# Designing an antibody Fv against a putative selenoprotein from Halosimplex

Target sequence: MTTVTLTYCVPCGFRERALDTQQAILTSLEGQIDRFELVMGDHGVFRVEVGDEIVYDKERDTFDIDAIVRTVRGEL

Starting Fv: VH: EVQLVESGGGLVQPGGSLRLSCAASGYDITRYFIHWVRQAPGKGLEWIGGIDFDDGYSIFSPKFKGRFTISADTSKNTAYLQMNSLRAEDTAVYYCARQEYGAPLDYWGQGTLVTVSS VL: DIQMTQSPSSLSASVGDRVTITCRASSSSIYIVVHWYQQKPGKAPKLLIYSTNKLESGVPSRFSGSRSGTDFTLTISSLQPEDFATYYCQQHWSGGTFGQGTKVEIK

In silico complex, binder last:
Amino acid sequence: MTTVTLTYCVPCGFRERALDTQQAILTSLEGQIDRFELVMGDHGVFRVEVGDEIVYDKERDTFDIDAIVRTVRGEL
Amino acid sequence: EVQLVESGGGLVQPGGSLRLSCAASGYDITRYFIHWVRQAPGKGLEWIGGIDFDDGYSIFSPKFKGRFTISADTSKNTAYLQMNSLRAEDTAVYYCARQEYGAPLDYWGQGTLVTVSS
Amino acid sequence: DIQMTQSPSSLSASVGDRVTITCRASSSSIYIVVHWYQQKPGKAPKLLIYSTNKLESGVPSRFSGSRSGTDFTLTISSLQPEDFATYYCQQHWSGGTFGQGTKVEIK
């Protein structure tokens, strides 16, 4: 069972960015994903995980939706 | 000392374009949004949009999406508001203001006046 | 987007009066916080209250903020001459929407 999790800071105004990222991931990869979870957070969080692997974190990585999709694909 | 300075305002004809600048200093700009807020003469504050300096992601009021774009040059500590297809109702003082994630607009520039008139 | 309906649009008051300004949010989301700004003619807005009820540094304690349901309130407990200004609320949850403003004038 493959779960992709996107956690985003609600009060930070990251909702549109989170939905765009989710759409990009699903457009390319939904046939290989069993569950996609959107998780509401705070304190500046914006993170994408495949299973337990963090594949994008705003605090360490440059935001690039195409790169995020490629990294998610590599972890599936 | 935190400072935000708008520039680039002036007189422009209807249908024209104008680019405003917001020069930021006195803080680490990569940890903040910069927002654009305008105020027509005698009217209230109207949020236009903002940009996250960390990664360049911009957000907009639906009213302005498509006509206005926001960009940033982190090497110059500057945000830009590109306004296209200007109309008389776009006449306003344009402010930039700083926002830490999840926080208020704590520092504002002095504003720059844009007048759209033939 | 979340709409903020601010009332009254203007009011007249005397020095020493208690003044109350209200912004009503179109959504009951628990994530909505409201910031309050003061603007004097020819000046940029100045932050007064953030996160609904927290006083910005250097702002007099006669200013306070509160929430009840979808109503957010700015209160000035004893109006001073320097408080005659226009006040704006701003929701922070989604898109940074401002109320239309409340002008506080001398009676």
């Amino acid at each position: 069972m493959t779960t992709v999790t996107l956690t985003y800071c609600v009060p930070c105004g990251f909702r549109e960015r989170a939905l765009d990222t989710q759409q990009a991931i699903l457009t390319s990869l939904e046939g290989q994903i069993d569950r996609f979870e959107l998780v509401m957070g705070d304190h500046g969080v914006f993170r994408v995980e495949v299973g337990d692997e963090i594949v994008y974190d705003k605090e360490r990585d440059t935001f690039d939706i195409d790169a995020i999709v490629r990294t998610v694909r590599g972890e599936l | 000392e935190v400072q935000l300075v708008e520039s680039g305002g002036g007189l422009v004809q209807p249908g024209g374009s104008l680019r405003l600048s917001c020069a930021a200093s006195g803080y680490d700009i990569t940890r903040y949004f910069i927002h654009w807020v305008r105020q027509a003469p005698g009217k209230g504050l109207e949020w236009i949009g903002g940009i996250d300096f960390d990664d360049g992601y911009s957000i907009f009021s639906p009213k302005f999406k498509g006509r206005f774009t926001i960009s940033a040059d982190t090497s110059k500590n500057t945000a830009y508001l590109q306004m296209n297809s200007l109309r008389a109702e776009d006449t306003a003082v344009y402010y930039c203001a700083r926002q830490e994630y999840g926080a208020p607009l704590d520092y504002w520039g002095q504003g720059t006046l844009v007048t759209v008139s033939s | 987007d979340i709409q903020m309906t601010q009332s009254p649009s203007s009011l007249s008051a005397s020095v020493g009066d208690r003044v109350t300004i209200t912004c009503r949010a179109s959504s009951s989301s628990i994530y909505i916080v409201v910031h309050w700004y003061q603007q004097k003619p020819g000046k940029a807005p100045k932050l007064l209250i953030y996160s609904t009820n927290k006083l910005e540094s250097g702002v007099p304690s006669r200013f306070s903020g509160s929430r009840s349901g979808t109503d957010f309130t700015l209160t000035i407990s004893s109006l001073q001459p320097e408080d005659f200004a226009t006040y704006y609320c701003q929701q922070h949850w989604s898109g940074g929407t401002f109320g239309q403003g409340t002008k506080v004038e001398i009676k």

The site on this putative selenoprotein includes a largely nonpolar stretch from C9 to F14, followed by the charged helical residues R15, E16, R17 and D20. M40, H43, G44, Y56, K58 and F63 contribute from strands and loops. Target residues carry no prefix here, while antibody residues are marked H: (heavy) or L: (light) and numbered sequentially along each chain.

In the starting design, H:D52, H:D54 and H:D55 of CDR-H2 face the basic patch formed by R17 and K58. H:Y101 of CDR-H3 lies against C12, F14 and K58, and the light chain meets V10 and R15. All structures and effects described here are computed predictions, judged at the interface, rather than measurements.

## 1. L:W93Y

With L:W93Y, computed binding stays about the same. The CDR-L3 tryptophan rests on V10, whereas the smaller tyrosine only grazes R15. Elsewhere, H:D55 settles against K58, and backbone hydrogen bonds form from H:D55 to F63 and from H:G102 to C12. However, H:F33 leaves F14, and H:K65 loses its salt bridge to E16. The gains and losses may cancel, and the starting design is kept.

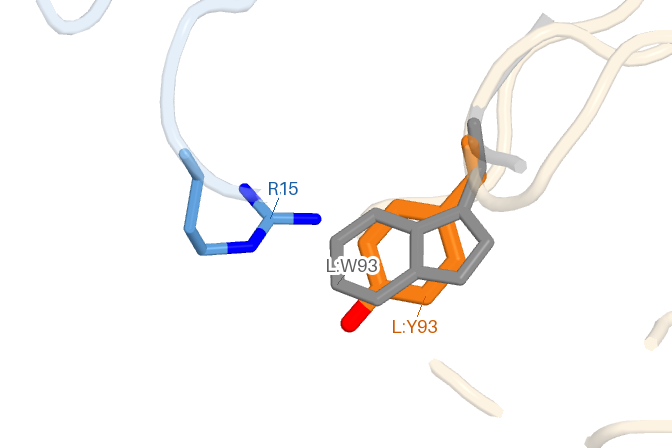
L:W93Y near R15, with the old binder laid onto the new pose, the old side chain in gray, the new one in orange and the target residue in blue. The close-ups each come from a single predicted structure, whose polar contacts are dashed; the text goes by what most predictions agree on, which may be fewer bonds.

## 2. H:D28T

Computed binding goes up with H:D28T. This CDR-H1 position makes no lasting contact with the target as either aspartate or threonine, so the contacts do not explain the gain. Removing a negative charge could affect the loop or the overall electrostatics, but that is conjecture. This mutant becomes the best design so far.

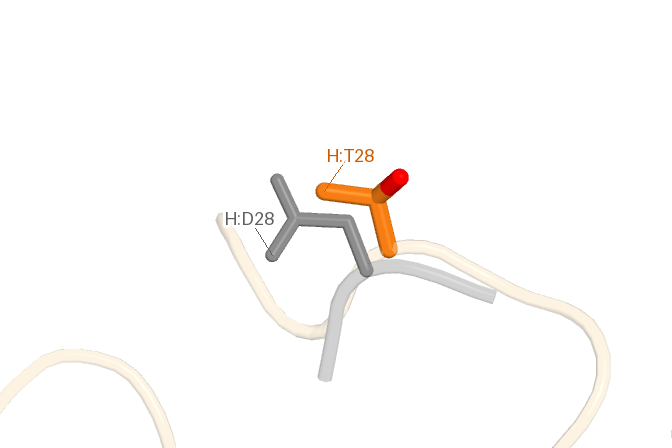
H:D28T, with no target residue close enough to be drawn.

## 3. H:F33I

Adding H:F33I leaves computed binding essentially unchanged. The CDR-H1 phenylalanine lies against F14, while isoleucine only brushes C12. Meanwhile, H:Y101 picks up a contact with G44, which may make up for the lost aromatic packing. The ring seems dispensable, but the substitution is not adopted here.

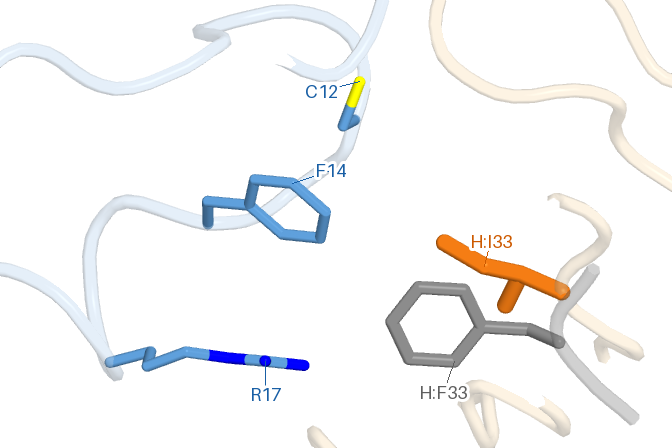
H:F33I with target residues C12, F14 and R17.

## 4. H:D52T

H:D52T sends computed binding sharply down. The aspartate in CDR-H2 forms salt bridges with R17 and K58, and with threonine in its place the Fv cannot be positioned reliably on the target. A hydroxyl can form hydrogen bonds but offers no negative charge to these basic residues, which probably accounts for the loss. H:D52 stays.

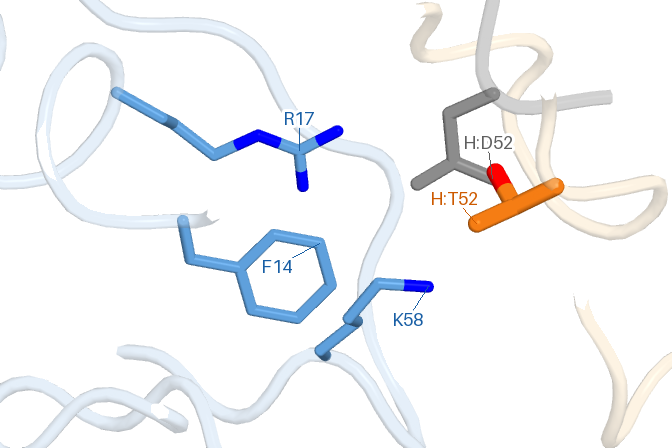
H:D52T shown with F14, R17 and K58.

## 5. H:D54L

Computed binding goes down with H:D54L. The aspartate pairs with K58, whereas leucine makes only glancing contact with K58 and E59. The salt bridges from H:R31 to E59 and from H:K65 to E16 also disappear.

Neighboring H:D55 gains packing against K58 and hydrogen bonds to Y56 and the F63 backbone, but apparently this is not enough. A hydrocarbon side chain seems a poor match for these charged surroundings, and the mutant is set aside.

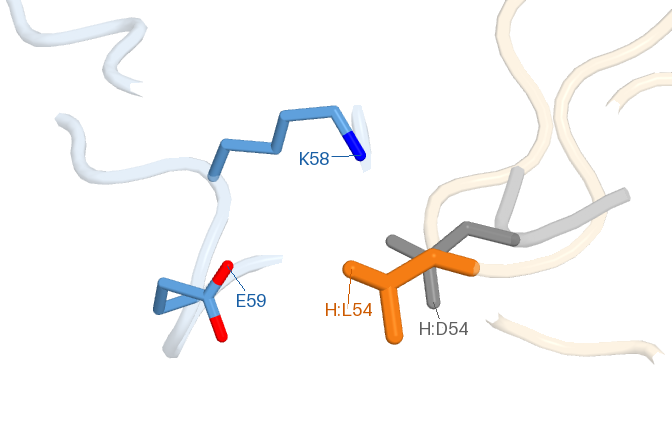
H:D54L beside K58 and E59.

## 6. H:D54Q + H:Y57T + H:Y101P

The combination H:D54Q + H:Y57T + H:Y101P takes computed binding far down. Before the change, H:D54 pairs with K58, and H:Y57 in CDR-H2 lies against R17 and F63 while hydrogen bonding to D20. H:Y101 covers C12, F14 and K58 and also hydrogen bonds to that lysine.

The mutant gives no trustworthy pose and is dropped. It removes a charge and both rings, and proline may also constrain CDR-H3, so the blame cannot be assigned to one substitution.

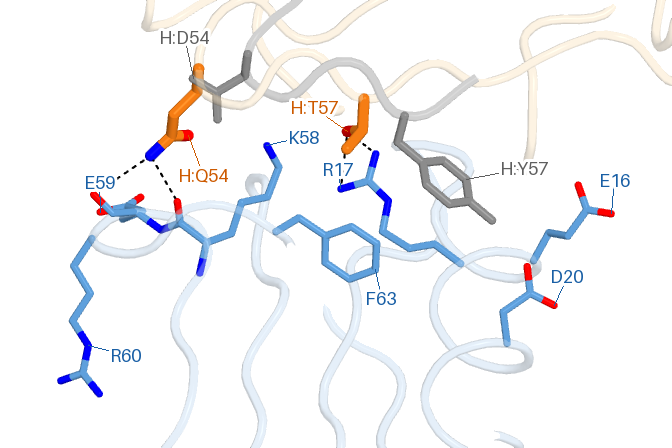
H:Y57T and H:D54Q with E16, R17, D20, K58, E59, R60 and F63.

## 7. H:D54N + H:Y57R + L:S94T

For H:D54N + H:Y57R + L:S94T, computed binding goes down steeply. Asparagine lacks the charge that H:D54 presents to K58. Arginine replaces the ring lying on R17 and F63, and although it could pair with D20, it might be repelled by R17. L:S94 in CDR-L3 only skims R15 in the best design so far.

The new complex is too uncertain to show what any replacement does. A less negative CDR-H2 is a plausible cause, though it is not isolated here. None of the substitutions is kept.

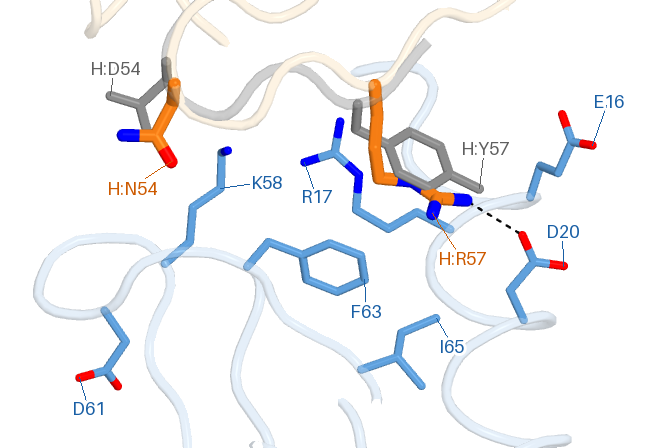
H:Y57R and H:D54N among E16, R17, D20, K58, D61, F63 and I65.

## 8. H:Y101L

On its own, H:Y101L brings computed binding down by a large margin. Tyrosine offers a broad, flat ring to C12, F14 and K58, together with a hydrogen bond to K58. Leucine is hydrophobic but shorter and has no hydroxyl, and no dependable pose emerges with it. Hydrophobicity alone appears insufficient here, so the tyrosine remains.

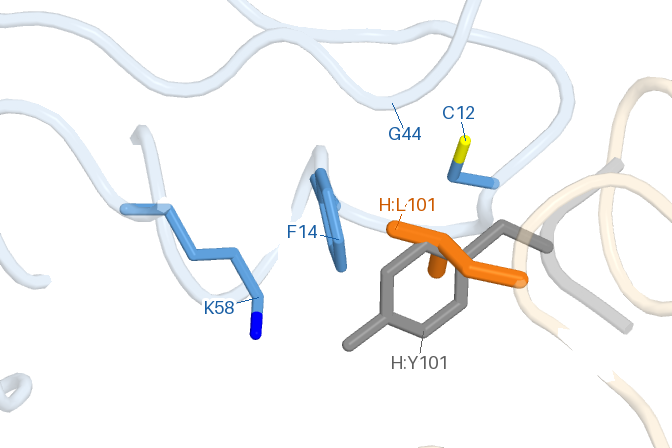
H:Y101L with C12, F14, G44 and K58.

## 9. H:F33I + H:F53V + L:W93Y

With H:F33I + H:F53V + L:W93Y, computed binding goes up strongly. H:I33 only lightly touches C12 and F14, where phenylalanine sat against F14. Position H:53 in CDR-H2 has no stable target contact before or after, and L:Y93 lies against V10 and R15, as the tryptophan does in the best design so far.

The new contacts appear elsewhere. H:Q99 hydrogen bonds to the backbone of P11, H:Y101 reaches G44, and L:H92 forms a backbone-to-backbone hydrogen bond with G13. All three replacements are smaller, which may let the loops settle closer to the target.

H:F33I and L:W93Y were each neutral alone, and H:F53V has no separate test, so the gain could come from the valine or from the combination. All three are carried forward with H:D28T as the best design so far.

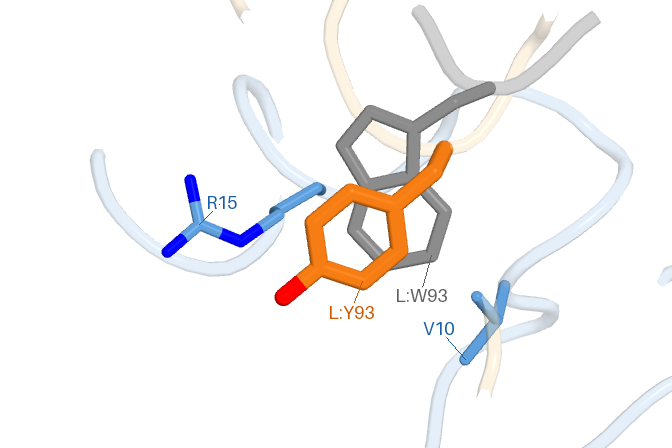
L:W93Y with V10 and R15.

## 10. H:I59G

H:I59G moves computed binding down. The CDR-H2 isoleucine leans on E16, and glycine has no side chain to maintain that contact. The salt bridge from H:D55 to K58 and the hydrogen bond from H:Y57 to D20 are lost too, suggesting that the isoleucine helps hold its neighbors in place or that glycine loosens the loop. H:I59 is retained.

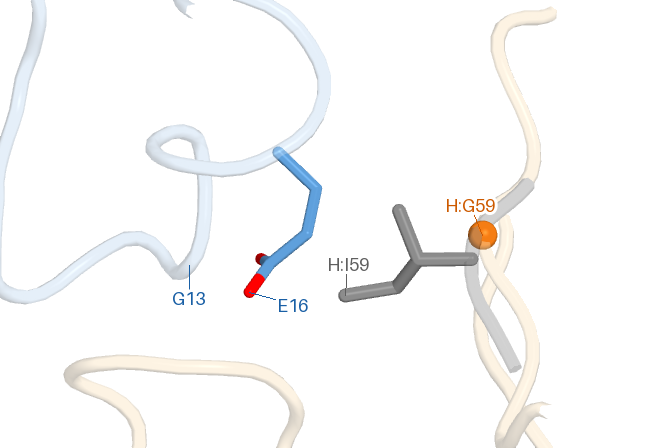
H:I59G near G13 and E16.

## 11. H:R31K + H:Y101V + H:G102I

Computed binding goes down heavily with H:R31K + H:Y101V + H:G102I. In the best design so far, H:R31 of CDR-H1 has no persistent target contact. H:Y101 sits against C12, F14 and G44 and hydrogen bonds to K58, while H:G102 just reaches C9, P11 and C12.

The mutant has no reliable placement and is discarded. Given mutant 8, losing the tyrosine could be enough to explain this, although a branched side chain at H:102 might also crowd the target.

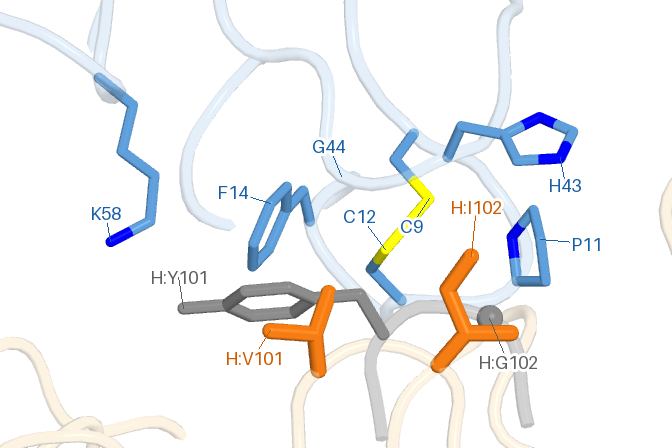
H:Y101V and H:G102I with C9, P11, C12, F14, H43, G44 and K58.

## 12. H:D52N

The single substitution H:D52N drives computed binding far down. The salt bridges to R17 and K58 give way to faint contacts with F14 and R17. The pose also shifts, and L:H92 loses its backbone hydrogen bond to G13. Because asparagine is almost the same size and shape as aspartate, this is the clearest sign that the charge itself matters. The aspartate is kept.

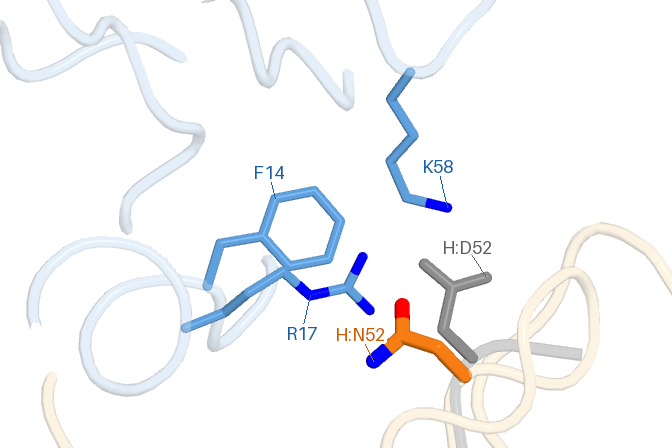
H:D52N alongside F14, R17 and K58.

## 13. H:D55I + L:Y31G + L:S94H

Together, H:D55I + L:Y31G + L:S94H push computed binding sharply down. H:D55 forms salt bridges with R17 and K58 and rests against F63. L:Y31 in CDR-L1 now lies on M40, and L:S94 has only marginal contact with R15.

Isoleucine cannot supply the charge, nor glycine the ring, so either loss could matter. The predicted arrangement is too uncertain to interpret, and the three effects cannot be separated. The best design so far stands.

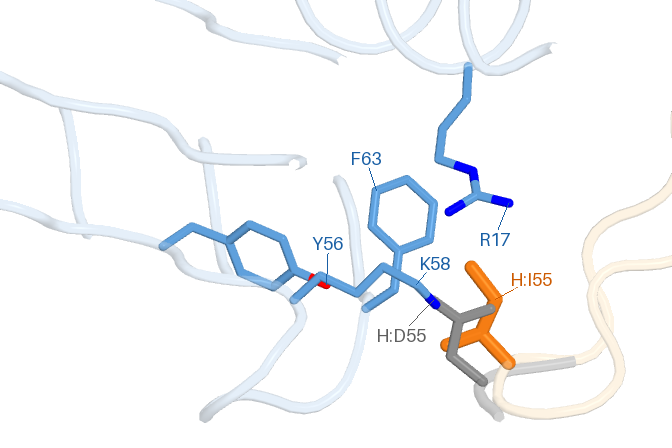
H:D55I with R17, Y56, K58 and F63.

## 14. H:D52Q + H:G102D + L:Y93L

Computed binding goes a long way down for H:D52Q + H:G102D + L:Y93L. Glutamine touches K58 but loses the aspartate's salt bridges. H:D102 presses against P11, which glycine only brushed, and L:L93 keeps V10 while giving up R15.

H:Y101 also loses its packing with F14 and its hydrogen bond to K58, and the bond between L:H92 and G13 disappears. The missing charge at H:52 is a likely contributor, though the other substitutions may add to the damage. The mutant is not kept.

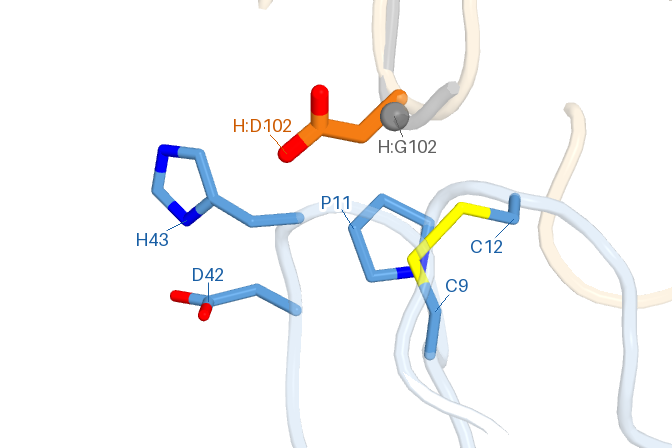
H:G102D with C9, P11, C12, D42 and H43.

## 15. H:D52L

With H:D52L, computed binding again goes down steeply. Leucine branches as aspartate does, but it cannot form salt bridges with R17 and K58, and the Fv finds no convincing pose. The result agrees with the threonine and asparagine mutants, in which an uncharged side chain also fails to stand in for the carboxylate. H:D52 remains.

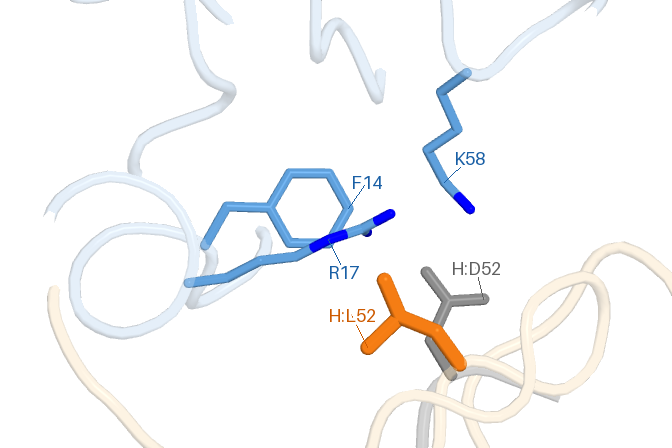
H:D52L shown with F14, R17 and K58.

## 16. H:D52Y + H:Y101M + H:G102S

H:D52Y + H:Y101M + H:G102S sends computed binding far down. H:Y52 lies against F14 and hydrogen bonds to the backbone of C12 and G13, in place of the salt bridges to R17 and K58. H:M101 keeps C12 and F14 but loses G44 and the hydrogen bond to K58. H:S102 sits against P11, and L:H92 no longer bonds to G13.

The new contacts apparently do not repay those lost, although no single substitution can be held responsible. This mutant is also set aside.

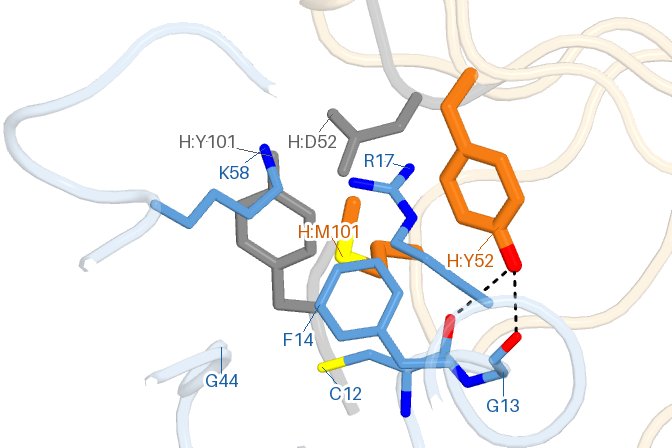
H:Y101M and H:D52Y with C12, G13, F14, R17, G44 and K58.

## The final design and what the target wants

The best design overall is mutant 9, which carries H:D28T + H:F33I + H:F53V + L:W93Y. Its computed binding is far above that of the starting Fv, and its interface is predicted with moderate confidence.

Final Fv: VH: EVQLVESGGGLVQPGGSLRLSCAASGYTITRYIIHWVRQAPGKGLEWIGGIDVDDGYSIFSPKFKGRFTISADTSKNTAYLQMNSLRAEDTAVYYCARQEYGAPLDYWGQGTLVTVSS VL: DIQMTQSPSSLSASVGDRVTITCRASSSSIYIVVHWYQQKPGKAPKLLIYSTNKLESGVPSRFSGSRSGTDFTLTISSLQPEDFATYYCQQHYSGGTFGQGTKVEIK

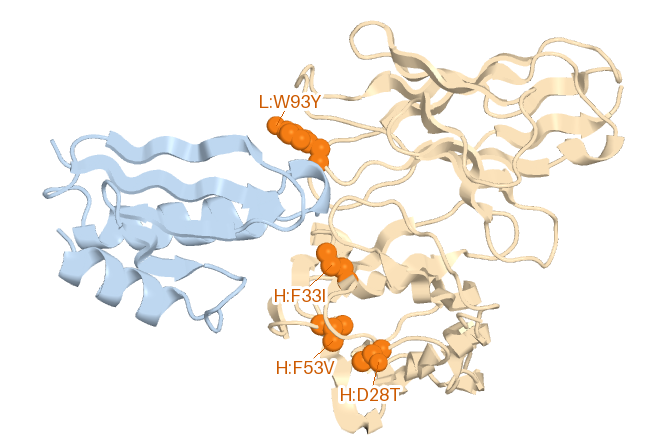
The whole final complex, with the target in pale blue, the binder in pale orange and the side chains that differ from the start as orange spheres.

The predictions favor an acidic CDR-H2 facing R17 and K58. The evidence is strongest for H:D52, where every replacement tried, all of them uncharged, fares much worse. Aspartate is also preferred to leucine at H:54. H:D55 joins the same charged cluster, and H:Y57 spans R17, D20 and F63, but these two were changed only in combinations. Beside them, isoleucine at H:59 is favored over glycine against E16.

The other predicted anchor is H:Y101, which combines packing over C12, F14 and G44 with a hydrogen bond to K58. Around it, H:Q99 and L:H92 bond to the target backbone at P11 and G13. L:Y93 covers V10 and R15, L:Y31 meets M40, and framework residue H:K65 pairs with E16.

The computed gains come from outside the two anchors, with threonine at H:28 and smaller side chains at H:33, H:53 and L:93 taken together. The predictions argue against neutralizing the CDR-H2 aspartates, replacing H:Y101 with a nonaromatic residue, or stripping the side chain from H:59. Glycine is the cautious choice at H:102, since larger residues were tried there only alongside changes to an anchor.